Mutations in a nanobody modelled against a bacterial WGR domain-containing protein

An isoleucine on a strand near the amino terminus lies at the centre of the site considered here, with an aspartate beside it and a tryptophan nearby. The target is a bacterial WGR domain-containing protein, possibly represented by just one of its domains. All structures and binding outcomes below are computational estimates, and none has been measured.

Target sequence: MARVHVIDSVFKEYPSKWKLCFQWCLYDYENGKSDKGFRFIWKTPEGKLQAARGQARIPDIDAIHELTEQAKKAGWAYKGDEKTI

Starting nanobody (VHH): QVQLVESGGGLVQAGGSLRLSCAASGIDVSNYNMAWYRQDPGKQRALVARIMLFNIIYYDDSVKGRFTISRDNAKNTVHLQMNSLKPEDTAVYYCNASDPDELPSYWGQGTQVTVSS

In silico complex, binder last:
Amino acid sequence: MARVHVIDSVFKEYPSKWKLCFQWCLYDYENGKSDKGFRFIWKTPEGKLQAARGQARIPDIDAIHELTEQAKKAGWAYKGDEKTI
Amino acid sequence: QVQLVESGGGLVQAGGSLRLSCAASGIDVSNYNMAWYRQDPGKQRALVARIMLFNIIYYDDSVKGRFTISRDNAKNTVHLQMNSLKPEDTAVYYCNASDPDELPSYWGQGTQVTVSS
């Protein structure tokens, strides 16, 4: 199990007040290794991250485009390794 | 309540150096993603350099190797060391603080940098 630290985040707020977040994260693994990567995750209207065990259902493709454009403007120029698991 | 105050701008000859400072109050710079943006007339602000949590640093390609962003936690300040300045670096420079958890971000009022040929 990896501990996840958020480096940076961009989001889109829906009328329901749920936020679809796109996050740049640092994953700390128990073996002393770490890796950086990106994830989509929901934030509740109360501001809590909704854990879905790495799964976030995204209702529209335009949200992905909008969020990835925001990330590029924020300087997210990281290229990570392929998944190890 | 949160204030970011930039200083260190001015007029300098091409090839010269300037050191911009951003003094923060109301936040702890060690907990924020801190950045310098520039604004040209009629354009949106563009990211120049960013020092993020875990000391992850980004530079725009146009300044890499010439500019250095750093954080001084004891003085609660962020700096941009600008070396080998070019006329193209002329702009208003803004300090920005953003929280990775999407809390409100904060902006300074900007400092003018003018590089003469």

Numbering is sequential along each chain and follows no antibody scheme. At the start, the binder's CDR2 residues M52, F54 and I56 surround target I7, while binder N33 and R50 make polar contacts with target D8. CDR3 reaches target S9, F11 and K43. Each design mutates the template, meaning the best nanobody so far.

The first design, F54Y/Y58G/D101Y, is expected to reduce affinity. In the template, F54 rests against target H5, I7 and L26, its CDR2 neighbour Y58 covers target G75, and the backbone of D101 in CDR3 hydrogen-bonds to target K43. The variant cannot be placed reliably, so contacts do not explain the loss.

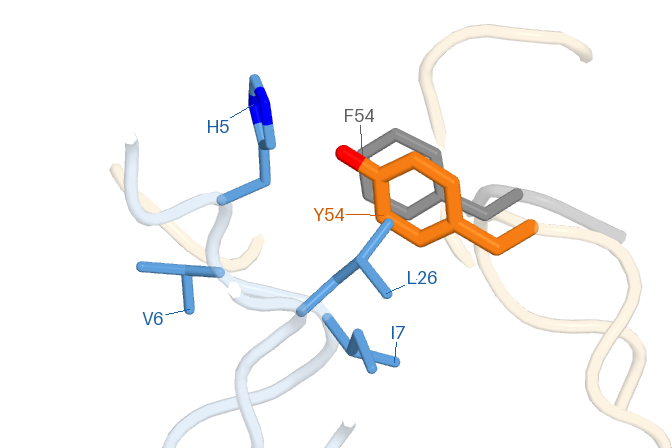
F54Y, with the old side chain in gray, the new one in orange, and target H5, V6, I7 and L26 in blue. These views use one predicted model apiece and draw its polar contacts as dashes; some don't hold up in repeat predictions, and the text doesn't count them.

With P104D, the modelled interaction gets stronger. Neither residue at this CDR3 position holds a lasting contact with the target. However, binder P100 now meets target I7 and D8, and binder L103 replaces E102 against target F11, while E102 loses its bonds to target S9 and K43. Removing the proline probably lets the loop settle differently. P104D enters the template.

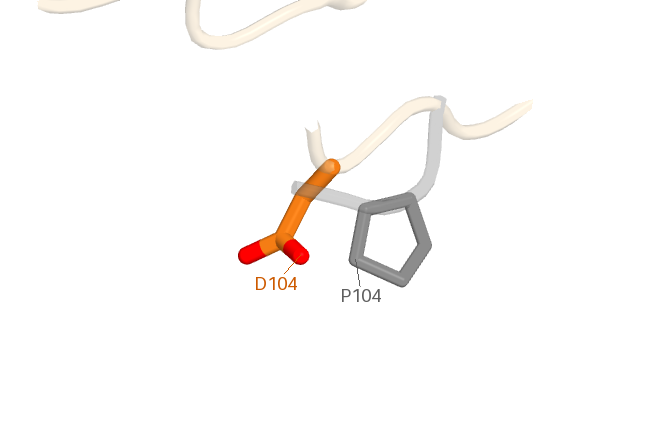
P104D, with no target residue near enough to be drawn.

F54S/I56R/D101F makes the nanobody far less likely to bind, by the model. No dependable pose emerges. The template's F54 and I56 both cover target I7, with I56 also reaching target W24 and K36. Serine would leave nonpolar surface bare and arginine would bring positive charge near a lysine, although the mutation at 101 may also contribute.

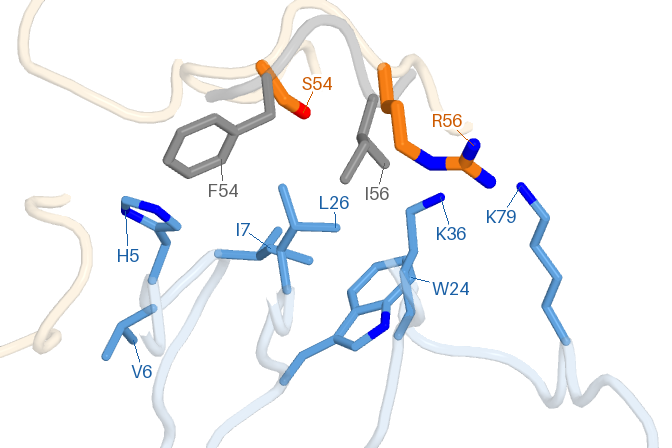
I56R and F54S laid onto the template's pose, near target H5, I7, W24, L26 and K36.

Predicted affinity increases with I56V/D101N, and both mutations are kept. The shorter V56 still touches target I7 and W24 but leaves K36, and binder M52 gains contact with target D8. N101 preserves the backbone hydrogen bond to target K43 while shedding a negative charge. These modest shifts do not show which mutation helps.

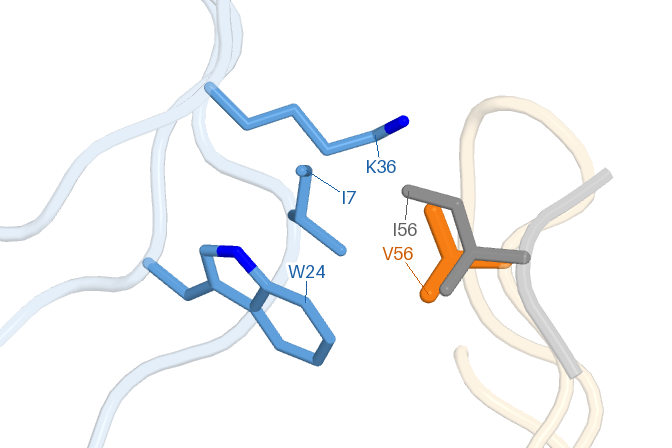
I56V beside target I7, W24 and K36.

F54S/E102F is predicted to be very harmful. Binder E102 only grazes target K43, whereas F54 spans target H5, I7 and L26. Loss of that ring is the likelier cause, given the earlier design containing F54S, but the variant has no reliable placement and the serine is not tested alone.

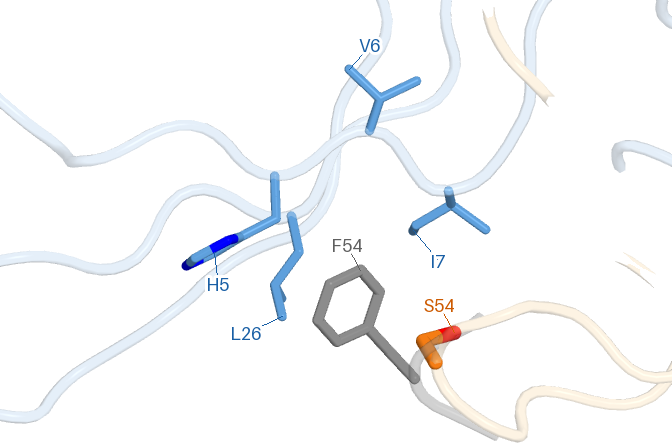
F54S superimposed on the template's pose, with target H5, V6, I7 and L26.

N33S/N101D leaves predicted affinity about the same. In CDR1, S33 keeps the hydrogen bond to target D8 but loses the one to the backbone of target I7. Binder L53 now pairs its backbone with that isoleucine and leans against it, and R50 settles against target A74, while binder P100 withdraws from target V6 and I7. Position 101 retains its backbone bond. Gains and losses may cancel, and the template is unchanged.

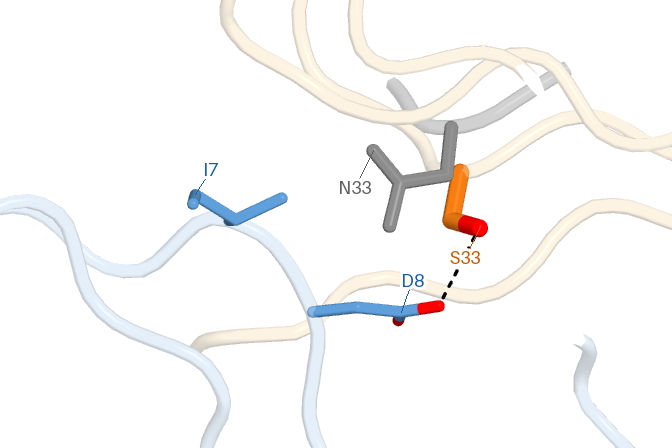
N33S next to target I7 and D8.

With N33K/V56I, the modelled interaction gets much weaker, and the binding mode becomes uncertain. Isoleucine at 56 sits against target I7 and W24 in earlier templates, so suspicion falls on the lysine. Despite a charge complementary to target D8, it may be too long for the space where N33 hydrogen-bonds to the target strand.

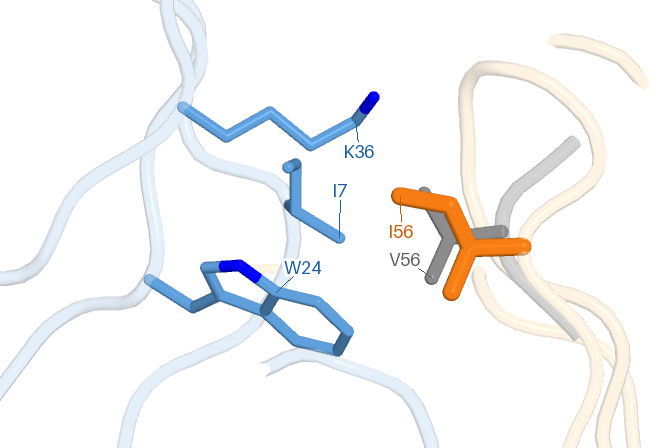
V56I with target I7, W24 and K36.

E102T is predicted to be harmless but brings no clear gain, and it is not adopted. Threonine, like glutamate, only brushes target K43, suggesting that the negative charge at 102 contributes little in this template.

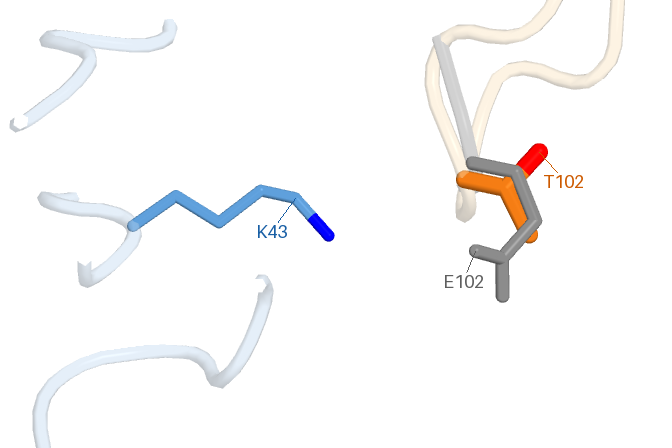
E102T near target K43.

P100M/N101F/L103I is expected to reduce affinity sharply. In the template, P100 lies along target V6, I7 and D8 and makes a backbone hydrogen bond to target S9, while L103 nestles among target F11, K19 and K43. The variant has no trustworthy pose. Losing the rigid proline or reshaping the leucine could unsettle CDR3, but the three effects cannot be separated.

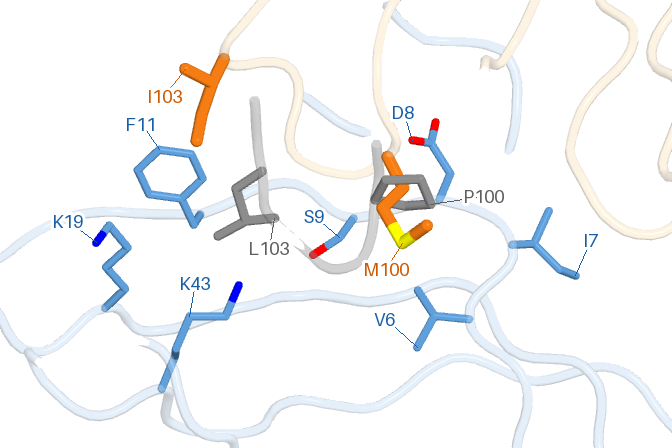
P100M and L103I with target V6 through S9, F11, K19 and K43.

For Y58F/L103R, predicted affinity decreases. F58 covers target G75 as tyrosine does. R103 stays on target F11 but exchanges target K19 and K43 for V10 and a hydrogen bond to Q70. Other contacts rearrange too, with binder P100 leaving target V6 and I7. Arginine is plausibly repelled by the lysines whose nonpolar stems suit leucine.

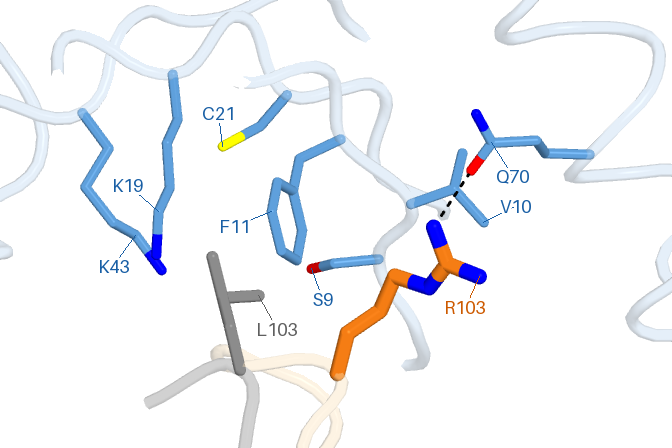
L103R among target V10, F11, K19, K43 and Q70.

The design carrying L53Y/P100L is much less likely to bind, by the model, and cannot be positioned with confidence. In the template, L53 skims target V6 and I7, and P100 sits against the same stretch. Larger side chains may crowd this strand, and leucine would also remove proline's restraint on the loop.

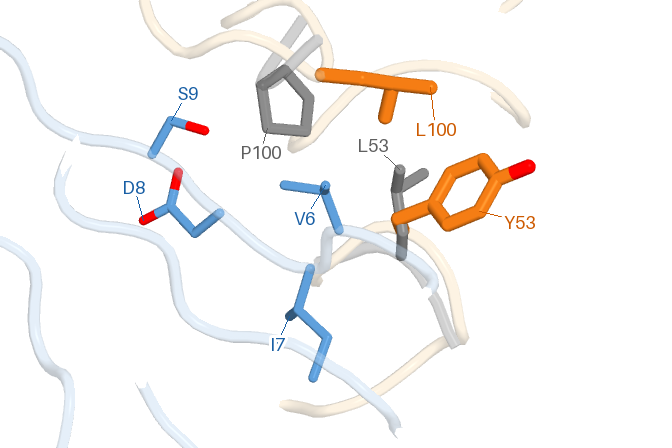
P100L and L53Y laid onto the template's pose, along target V6, I7, D8 and S9.

N33S/F54Y/N101Y is expected to enhance affinity and becomes the template. Y54 keeps the ring contacts with target H5, I7 and L26 and adds a hydrogen bond to H5. Y101 retains the backbone bond to target K43, and now lies against target V6 and hydrogen-bonds to its backbone. S33 again bonds only to target D8, with binder L53 pairing with target I7. Since N33S earlier accompanies no net change, the tyrosines are plausible sources of the gain, though neither is isolated here.

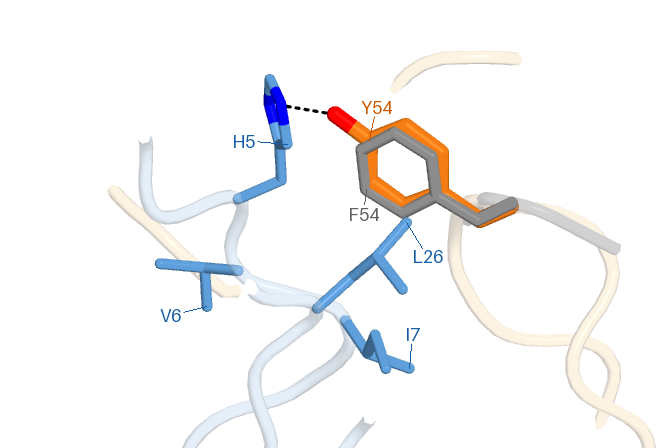
F54Y against target H5, V6, I7 and L26.

Y101A is predicted to be harmful. Alanine keeps the backbone bond to target K43 but loses the packing and hydrogen bond at target V6, and binder P100 loses its bond to target S9. This single mutation indicates that the tyrosine side chain itself contributes, and Y101 stays.

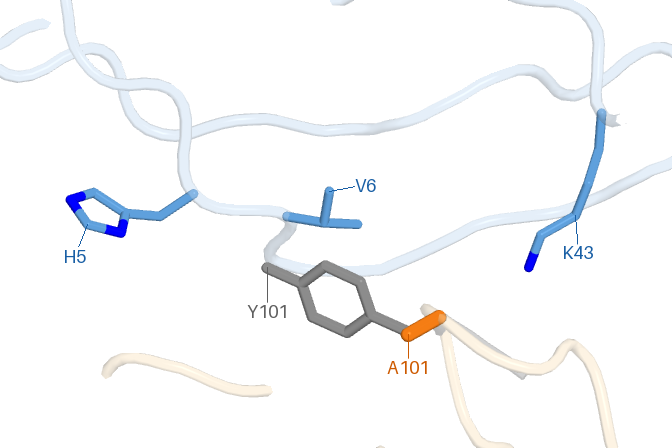
Y101A with target H5, V6 and K43.

With Y54V/P100H, predicted affinity decreases steeply, and no convincing pose is found. Valine probably cannot match tyrosine's reach across target H5, I7 and L26, and it lacks the hydroxyl. Histidine may fit poorly where proline meets target I7 and D8. Either mutation could account for the loss.

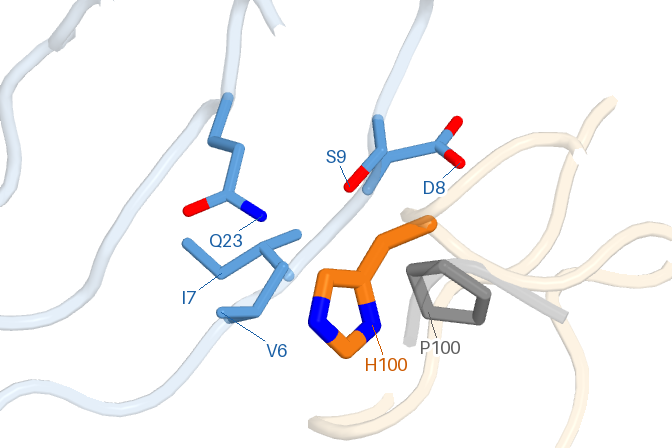
P100H overlaid on the template's pose, near target V6 through S9 and Q23.

Y32N/Y58G is predicted to be helpful, and both mutations are carried forward. Position 32 in CDR1 has no persistent target contact before or after. G58 gives up the ring that covers target G75 and only lightly meets target G75 and Y78, so the contacts do not explain the gain. The template now holds Y54, G58 and Y101, the combination that fares worse in the first design, which suggests that their effect depends on the surrounding sequence.

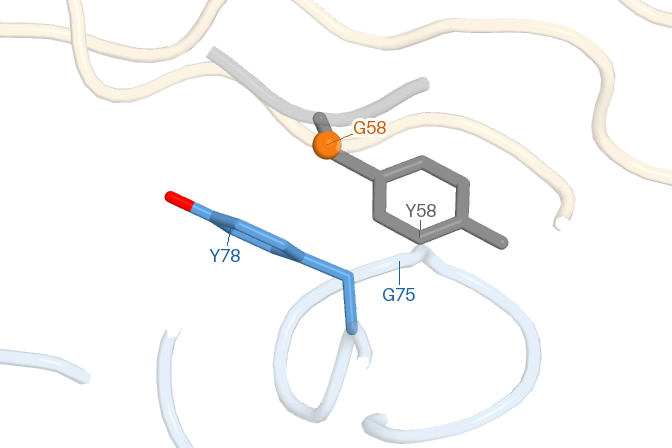
Y58G beside target G75 and Y78.

R50K/L103I makes the modelled interaction far weaker. In CDR2, K50 keeps the salt bridge to target D8 but loses arginine's packing against target A74 and its hydrogen bond to that backbone. I103 touches target F11 and K43 but misses K19, and binder P100 loses its bond to target S9. Both mutations look conservative, so shape probably matters beyond charge or hydrophobicity at one or both positions.

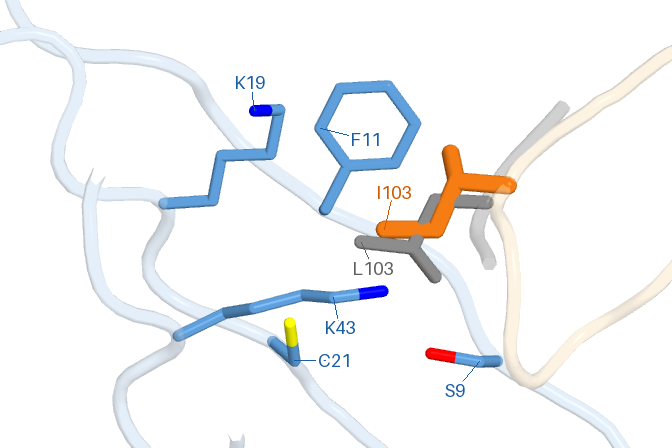
L103I with target S9, F11, K19, C21 and K43.

The best design overall carries Y32N/N33S/F54Y/I56V/Y58G/D101Y/P104D. It is predicted to bind far better than the starting nanobody, and its interface is modelled with confidence.

Final sequence: QVQLVESGGGLVQAGGSLRLSCAASGIDVSNNSMAWYRQDPGKQRALVARIMLYNVIGYDDSVKGRFTISRDNAKNTVHLQMNSLKPEDTAVYYCNASDPYELDSYWGQGTQVTVSS

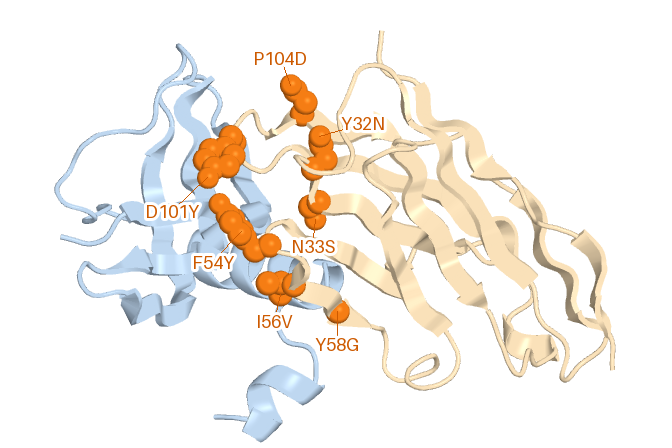
The whole final complex, with the target in pale blue, the binder in pale orange, and side chains that differ from the start as orange spheres.

The predictions favor a binder that holds the target strand from H5 to F11 with both CDR2 and CDR3. Target I7 and W24 suit nonpolar side chains such as binder M52 and V56, with binder L53 pairing along the backbone of I7. Target D8 suits a small polar residue at binder position 33 and an arginine at 50 that also reaches target A74. Tyrosines at 54 and 101 combine packing with hydrogen bonds at target H5 and V6, respectively. CDR3 fares best with proline at 100, leucine at 103 against target F11, K19 and K43, and aspartate in place of proline at 104. Position 58 needs no ring in the final context, and 102 tolerates threonine.

The predictions disfavor alanine at binder position 101. On evidence from combined mutations only, they also argue against small side chains at 54, positive charge at 33, 56 or 103, lysine at 50, isoleucine at 103, and replacing the proline at 100.